Nanobody design against a Hyphomicrobiales methyltransferase type 11 domain-containing protein

Target sequence: MSMTSANPDPTTPKASAARPLVAPRDIRAIARDLGYSPDWNWSWENYKNTIVALTNEYGLRDHLEIGGGRDPVFQPPELVRHGIKVTINDISQKELDLAPPEFAKLCCDIASPSTLDAIGSNRFDFAYCSMVMEHVPDVAQMWRNIHGLLAPGGAALSFFPTLFAPPFVANQLMPEALSRAVLHTLFPDRRDDGDNPKFPAHYNYCRGSEAAIVPLLKEIGFREIVVLPFYGYSYFHKLPGLRQIDDAFTRLARSRDWRTFTSFAFVIARR

Starting nanobody: QVQLQESGGGLVQPGGSLRLSCAASGTIKNAYLLGWYRQAPGKERELVASIMSGGITNYAESVEGRFTISRDNVKNTLYLQMNSLKPEDTAMYYCRDFKRRSWGQGTQVTVSS

A model of the two together, with the target as the first chain:
């Protein structure tokens, strides 16, 4: 693949009249070329690398970092190096005040039903968040807003834990429905009655499986949707003897792609 | 911007113990994943231990049972207690907030008789 344009002639009509020299890779190919591994640590080591790879492949220059607060993914010199503009979103103005001045800032709740009316459609090329979606009461509304905020051809990436409140053995060995019942019984402070109404969205749309999230994102209008599972963040390393059992089970779950037992996931979607 | 600074390294005999500290310039209570990496001369950096905001930990096989990671959100400090040290634990040790990806200067641990 040539790193330079085959035709730099300025008298040639711009892209509306020309076909690309090489078709863009799809999301799975990009992940494969980054060396995607279903090990949990790969997700943390390569979240930023995935953002950069998608940015370069699809020409995504105008970024929205949802829930970025004072500590954005990119350092200020990287904005120039990658040729990108990054807007940092947070619900806390105090967090945004502490973020570097090179970043544009947007204080709002991206999951609000009024978000598109307030800030407008087609504003960004790329929206991404880490460790945010699992706290959002209405994940479907957030994805609808993300879709509307993205320009056509834009992308979104959500990175979240699929570990919610792990009882030792039960969370590793039980079906999803049983795990929810055990979670509510053992950790009642996480109930939705009057304190924090957050767990229906957590259980359905923040999973390593595709069963709930892919139909939702298709209904919203996303075209290419990929869920990357990550396994192996174990609760049993403190208990002698149980580590070996947990390691064996994790290897089995990974080899069989048992996405109920993931530790983290990426959801990547294109508009 | 939270900065992380490592300390507590030194020279120790095999079988000895050290406690590494990682001081943060801001709060770490909202950090989802913190950890320790190490890099021996001529080798790639490797993950040694990690701890999630909920206290759940993960360890490399080579250190399991000998090292203990912990965090103190009041003191904004991440710790690595290293017991039963071996010469192969000799390395520069780095703490990390996994979201930020930047590396500090590290603290040297040398295990030799």
């Amino acid at each position: 693949m040539s790193m330079t344009s085959a035709n730099p002639d300025p008298t040639t009509p711009k892209a509306s009249a020309a076909r690309p020299l090489v078709a863009p890779r799809d999301i799975r190919a990009i992940a494969r070329d980054l060396g995607y591994s279903p090990d949990w640590n790969w997700s943390w080591e390569n979240y930023k690398n995935t953002i950069v790879a998608l940015t370069n492949e699809y020409g995504l220059r105008d970024h929205l970092e949802i829930g970025g607060g004072r500590d954005p993914v990119f350092q200020p010199p990287e904005l120039v190096r990658h040729g990108i503009k990054v807007t940092i979103n947070d619900i806390s103005q105090k967090e945004l005040d502490l973020a570097p001045p090179e970043f544009a800032k947007l204080c709002c709740d991206i999951a609000s039903p009024s978000t598109l009316d307030a800030i407008g459609s087609n504003r960004f090329d790329f929206a991404y968040c880490s460790m945010v979606m699992e706290h959002v009461p209405d994940v479907a509304q957030m994805w609808r807003n993300i879709h509307g905020l993205l320009a056509p051809g834009g992308a979104a990436l959500s990175f979240f834990p699929t570990l919610f409140a792990p009882p030792f053995v039960a969370n590793q060995l039980m079906p999803e429905a049983l795990s929810r019942a055990v979670l509510h019984t053992l950790f009642p402070d996480r109930r939705d009655d009057g304190d924090n109404p957050k767990f229906p969205a957590h259980y359905n749309y923040c999973r390593g499986s595709e069963a709930a999230i892919v139909p939702l994102l298709k209904e919203i209008g996303f075209r290419e949707i990929v869920v990357l599972p990550f396994y192996g963040y174990s609760y049993f390393h403190k208990l002698p003897g149980l580590r070996q059992i947990d390691d064996a089970f994790t290897r089995l779950a990974r080899s069989r792609d048992w996405r109920t037992f993931t530790s983290f996931a990426f959801v990547i979607a294109r508009r | 911007q939270v900065q992380l600074q490592e300390s507590g390294g030194g020279l120790v005999q095999p079988g000895g113990s050290l406690r590494l500290s990682c001081a943060a310039s801001g709060t770490i209570k909202n950090a989802y994943l913190l950890g320790w990496y190490r890099q021996a001369p001529g080798k790639e950096r490797e993950l040694v231990a990690s701890i999630m905001s909920g206290g759940i930990t993960n360890y490399a096989e080579s250190v399991e049972g000998r090292f203990t990671i912990s965090r103190d959100n009041v003191k904004n400090t991440l710790y690595l207690q290293m017991n039963s040290l071996k010469p192969e634990d000799t390395a520069m040790y780095y703490c990390r907030d996994f979201k930020r990806r930047s590396w500090g200067q590290g603290t040297q641990v040398t295990v030799s008789s």

All structures and outcomes here were computed, and none was measured in an experiment. Numbering is sequential along each chain and follows no antibody scheme.

The target site combined an aromatic patch (W40, W44, Y233, F264) with charged residues (E45, K48, D71, R243). The starting binder met the patch mainly through CDR1 and CDR2, and the charges through CDR3 and its framework. Each step was compared with the baseline, the best design up to that point. Swapped residues belong to the binder, and the residues they touched belong to the target.

1. L33F, S50T and K99R came first. L33 in CDR1 had rested on W40, W44 and Y233, S50 in CDR2 had hydrogen-bonded to Y233, and K99 in CDR3 had grazed E65, G68 and D71. Predicted affinity decreased. F33 kept the same partners and R99 bonded to the D71 backbone, but T50 lacked serine's backbone hydrogen bond to Y233, a possible cause.

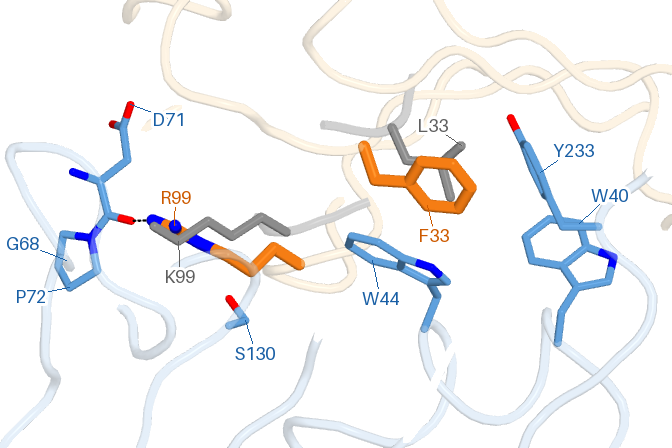
K99R and L33F near target W40, W44, D71 and Y233, with old side chains gray, new ones orange and target residues blue. Here and below, any dashes link polar atoms that lie close in one sampled model; a bond that most other predictions lack is treated as absent in the text.

2. M52L and G54S in CDR2 accompanied R101K in CDR3. M52 had touched L163, Y233 and F264, G54 had no steady partner, and R101 had engaged W44, E45 and K48. The predicted effect was positive, and this became the baseline. L52 kept only Y233 and K101 only the E45 backbone, while S54 reached R190 and binder I56 met target H237. The new packing may have outweighed the losses.

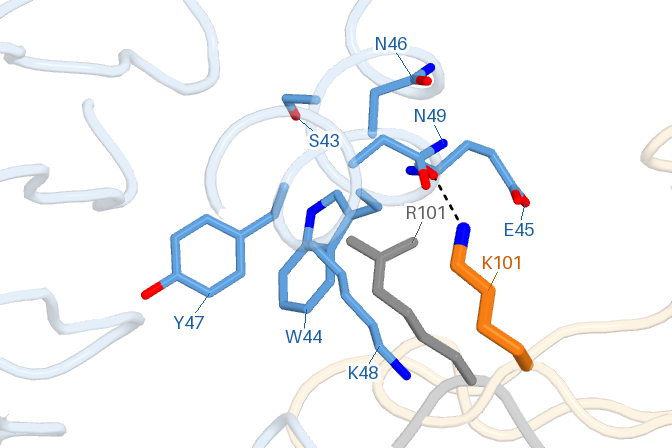
R101K beside target W44, E45 and K48.

3. A31P changed a CDR1 residue with no steady contact, and K101S replaced a lysine bonded to the E45 backbone. The pair was computed to be favorable and was kept. S101 hydrogen-bonded to K48, and binder T27 and K29 reached target R70. Removing a positive charge near K48 may have helped, as may stiffening CDR1 with proline, which itself had no partner.

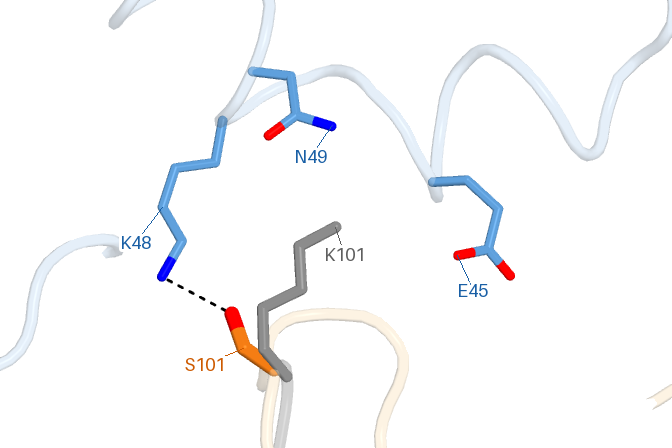
K101S beside target E45, K48 and N49.

4. N58Y in CDR2 was paired with S101E. N58 had lain against W40 and Y233 and bonded to the G232 backbone, while S101 had bonded to K48. Predicted affinity was essentially unchanged, and the baseline stood. Y58 kept the packing without the hydrogen bond. E101 formed a salt bridge with K48 but sat near the like charge of E78, so gains and costs plausibly cancelled.

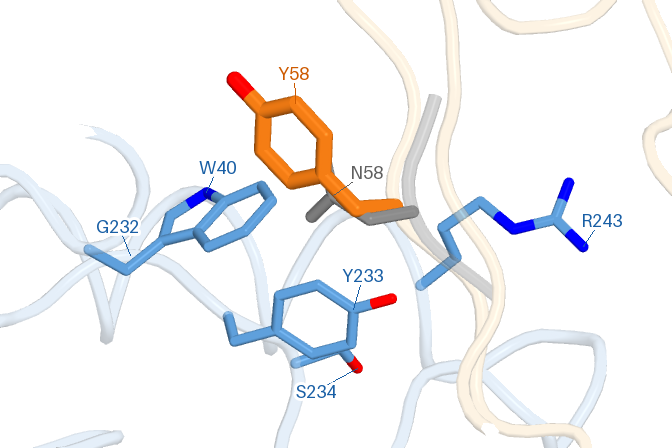
N58Y among target W40, G232 and Y233.

5. G55L, T57V and N58S all fell in CDR2. G55 and T57 had brushed H237, and N58 had held W40, G232 and Y233. The design scored far below the baseline. In a shifted pose, L55 reached T185 and L186, V57 met H237, and S58 bonded to N41. Binder Y32 left target W44 and M131, suggesting that the added bulk displaced useful packing.

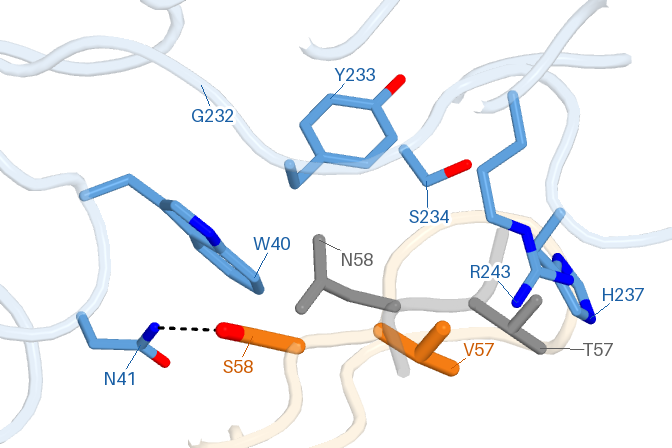
N58S and T57V near target W40, N41, Y233 and H237.

6. This step combined L33F, G55A and F98Y. L33 had touched W40, W44 and Y233, G55 had skimmed H237, and F98 in CDR3 had sat against W40 and W44. The predicted effect was neutral, and nothing was kept. Y98 reached Y47 and F159 and bonded to S130, but F33 lost Y233 and binder Y37 lost its bond to target E45, apparently an even trade.

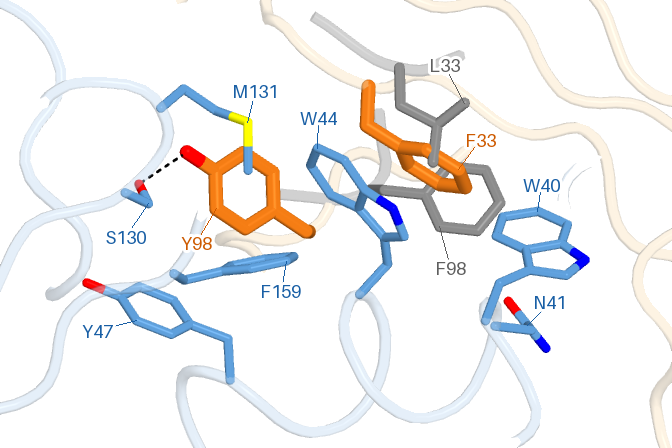
F98Y and L33F among target W40, W44, Y47, S130 and F159.

7. N58S was tried with K99V and S101G. N58 had contacted W40, G232 and Y233, and S101 had bonded to K48. K99 had by now formed a salt bridge with E65, while also touching D71 and V73. The set was computed to be unfavorable. S58 touched only Y233, V99 only W44, and G101 nothing steadily. Losing the polar contacts probably mattered.

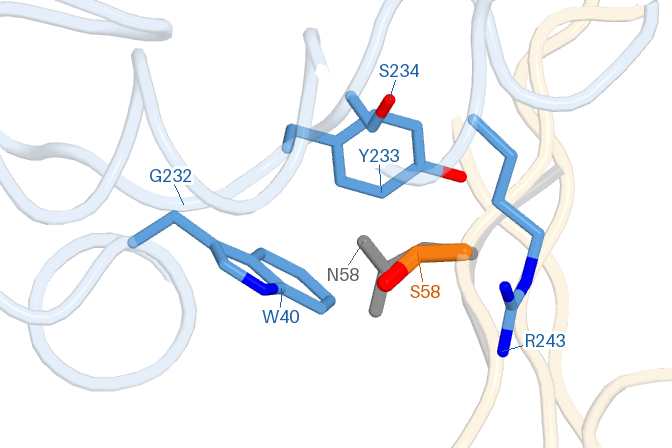
N58S beside target W40, G232 and Y233.

8. I51D and T57W replaced CDR2 residues in only light contact, I51 with Y233 and T57 with Y233, S234 and H237. Predicted affinity decreased sharply. Neither new side chain found a partner, the binder moved, and its L33 left target W40. Position 51 usually faces a nanobody's core, so a charge there may have distorted the loop.

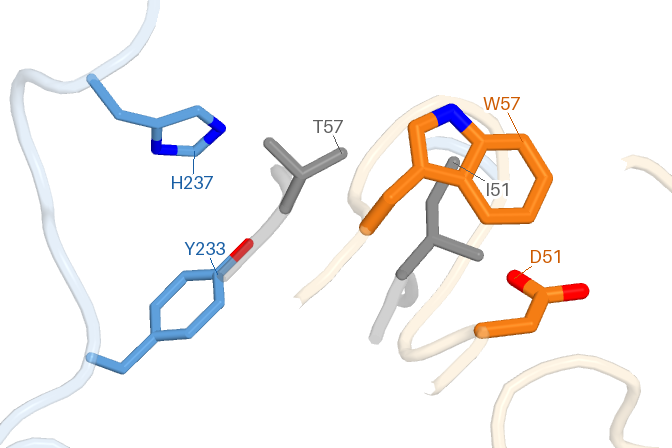
T57W and I51D near target Y233 and H237.

9. I28Y and L33A in CDR1 joined N58S. I28 had no steady partner, L33 had covered W40, W44 and Y233, and N58 had met W40, G232 and Y233. The design scored above the baseline and replaced it. Y28 stayed free and A33 touched only W44, but the pose shifted: binder S50 traded its bonds to target Y233 for one to N41, S58 also bonded to N41, and L52 gained W40 and F264. Since N58S had appeared in two losing steps, its value probably depended on context, perhaps on the room left by alanine.

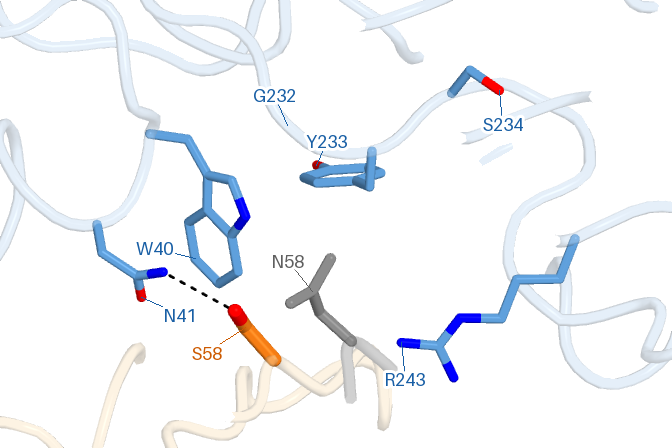
N58S among target W40, N41 and Y233.

10. S54A, Y59S and F98S followed. S54 had grazed K238, Y59 had no steady contact, and F98 had pressed against W44 and E45. The predicted effect was strongly negative. S58 was untouched, but its neighbor S50 lost the bond to target N41 as the binder shifted. S98 bonded to E45 without reaching W44, which binder Y32 also left. Lost aromatic packing was the likeliest cause.

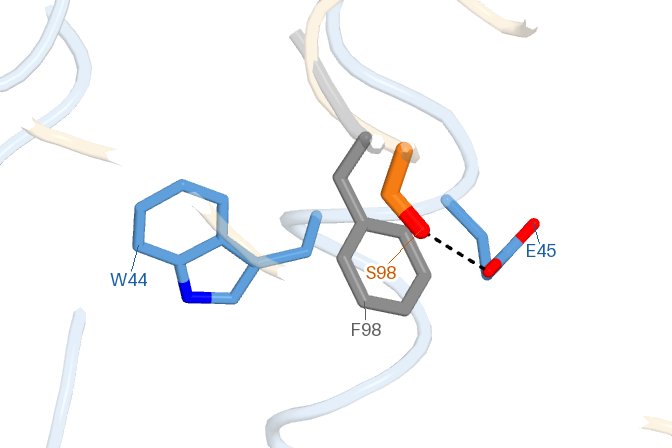
F98S beside target W44 and E45.

11. L52Y and S101W introduced aromatic rings. L52 had nestled among W40, W44, Y233 and F264, while S101 had only skimmed K48. The pair was computed to be highly unfavorable. Y52 lost Y233, W101 found no partner, and the pose moved. Tyrosine may have fitted the patch poorly, though its effect was not isolated.

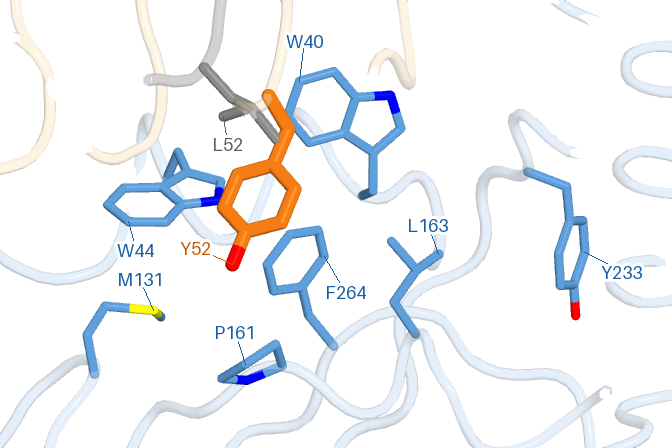
L52Y among target W40, W44, Y233 and F264.

12. L52S and S58E came with R96W in CDR3. L52 had occupied the aromatic patch, S58 had touched W40 and N41, and R96 had held E45. This design scored far below the baseline. No reliable pose emerged, so contacts could not explain the result.

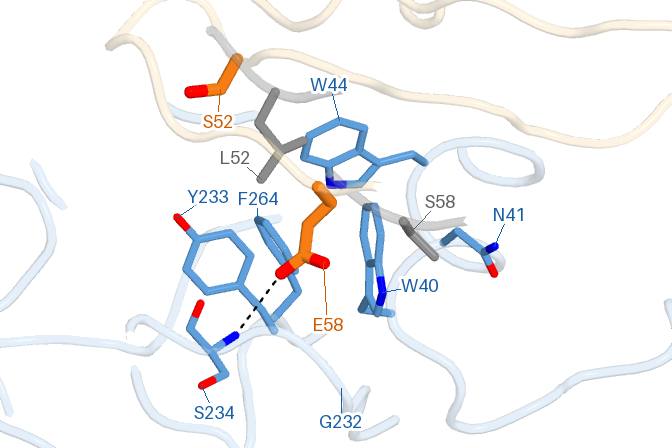
S58E and L52S with target W40, N41, W44 and Y233.

13. A33F, S54T and R96Y were made together. A33 had touched W44, S54 had brushed K238, and R96 had bonded to the E45 backbone. Predicted affinity decreased greatly. F33 added W40, but Y96 scarcely reached E45, and in the altered pose binder K29 lost target R70 and E95. Both bulk at 33 and loss of the arginine could have contributed.

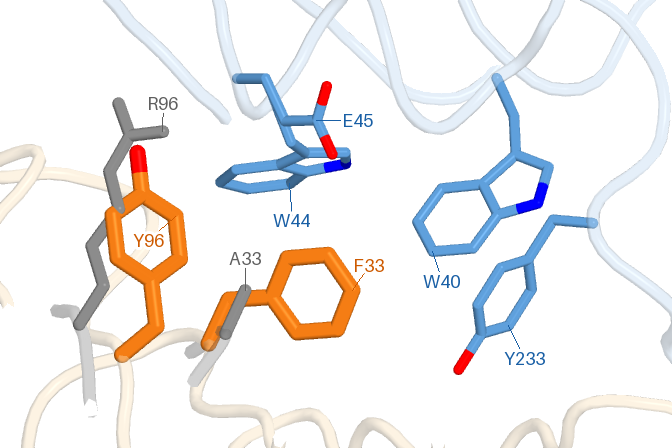
A33F and R96Y near target W40, W44 and E45.

14. A33F was next paired with T57L. A33 had rested on W44, and T57 had lightly touched W40 and H237. The swaps were computed to be strongly unfavorable. F33 spanned W40 and W44, L57 made only glancing contacts, and binder L47 and S50 slid off target N41. L33F had been part of a neutral set earlier, so the ring may have conflicted particularly with the newer pose.

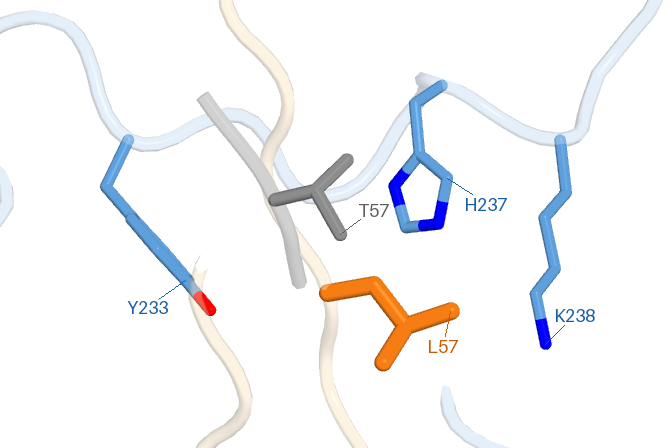
T57L near target Y233, H237 and K238.

15. L52M, S58D and S101G altered the leucine in the aromatic patch, the serine against W40 and N41, and the serine near K48. The predicted effect was large and negative. M52 lacked the F264 contact, and G101 still grazed K48. D58 bonded to W40 and N41 but lay close to D39, which suggested charge repulsion.

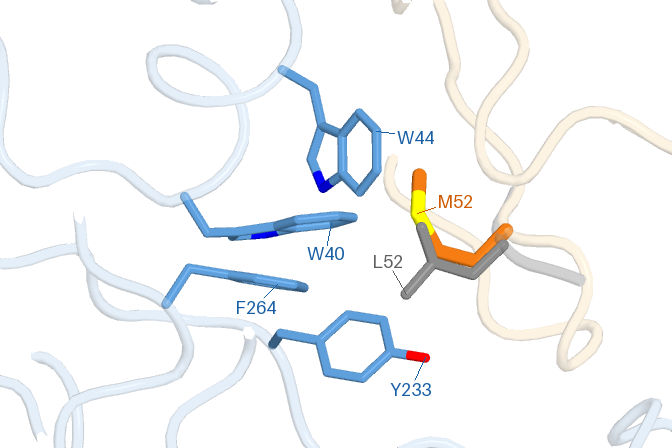
L52M among target W40, W44, Y233 and F264.

The best design came from step 9 and scored far above the start, with a confidently predicted interface. It carried I28Y, A31P, L33A, M52L, G54S, N58S and R101S.

Final nanobody: QVQLQESGGGLVQPGGSLRLSCAASGTYKNPYALGWYRQAPGKERELVASILSSGITSYAESVEGRFTISRDNVKNTLYLQMNSLKPEDTAMYYCRDFKRSSWGQGTQVTVSS

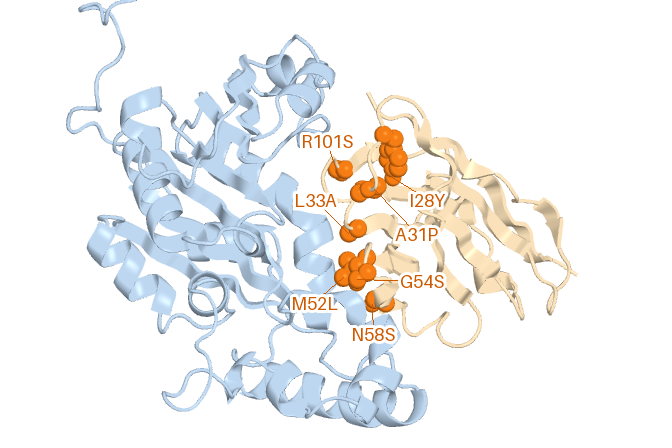
The final complex, with the target pale blue, the binder pale orange and side chains changed from the start as orange spheres.

The predictions favored close hydrophobic cover of the target's aromatic patch, with binder L52 at its center, the rings of Y32 and F98 on target W44, and a small alanine at 33. Beside it, they favored small, neutral serines at binder 50 and 58, bonded to target N41. Around the edge, complementary side chains paired binder K29 with target E95, Y37 and R96 with E45, K99 with E65, R100 with D71, and E64 with R243. They disfavored sets that enlarged binder 33 in the final pose, replaced L52, T57 or R96, removed the ring at 98 or the lysine at 99, or put an acid at 51 or 58. Because swaps always came in groups, each preference for a single position remained an inference.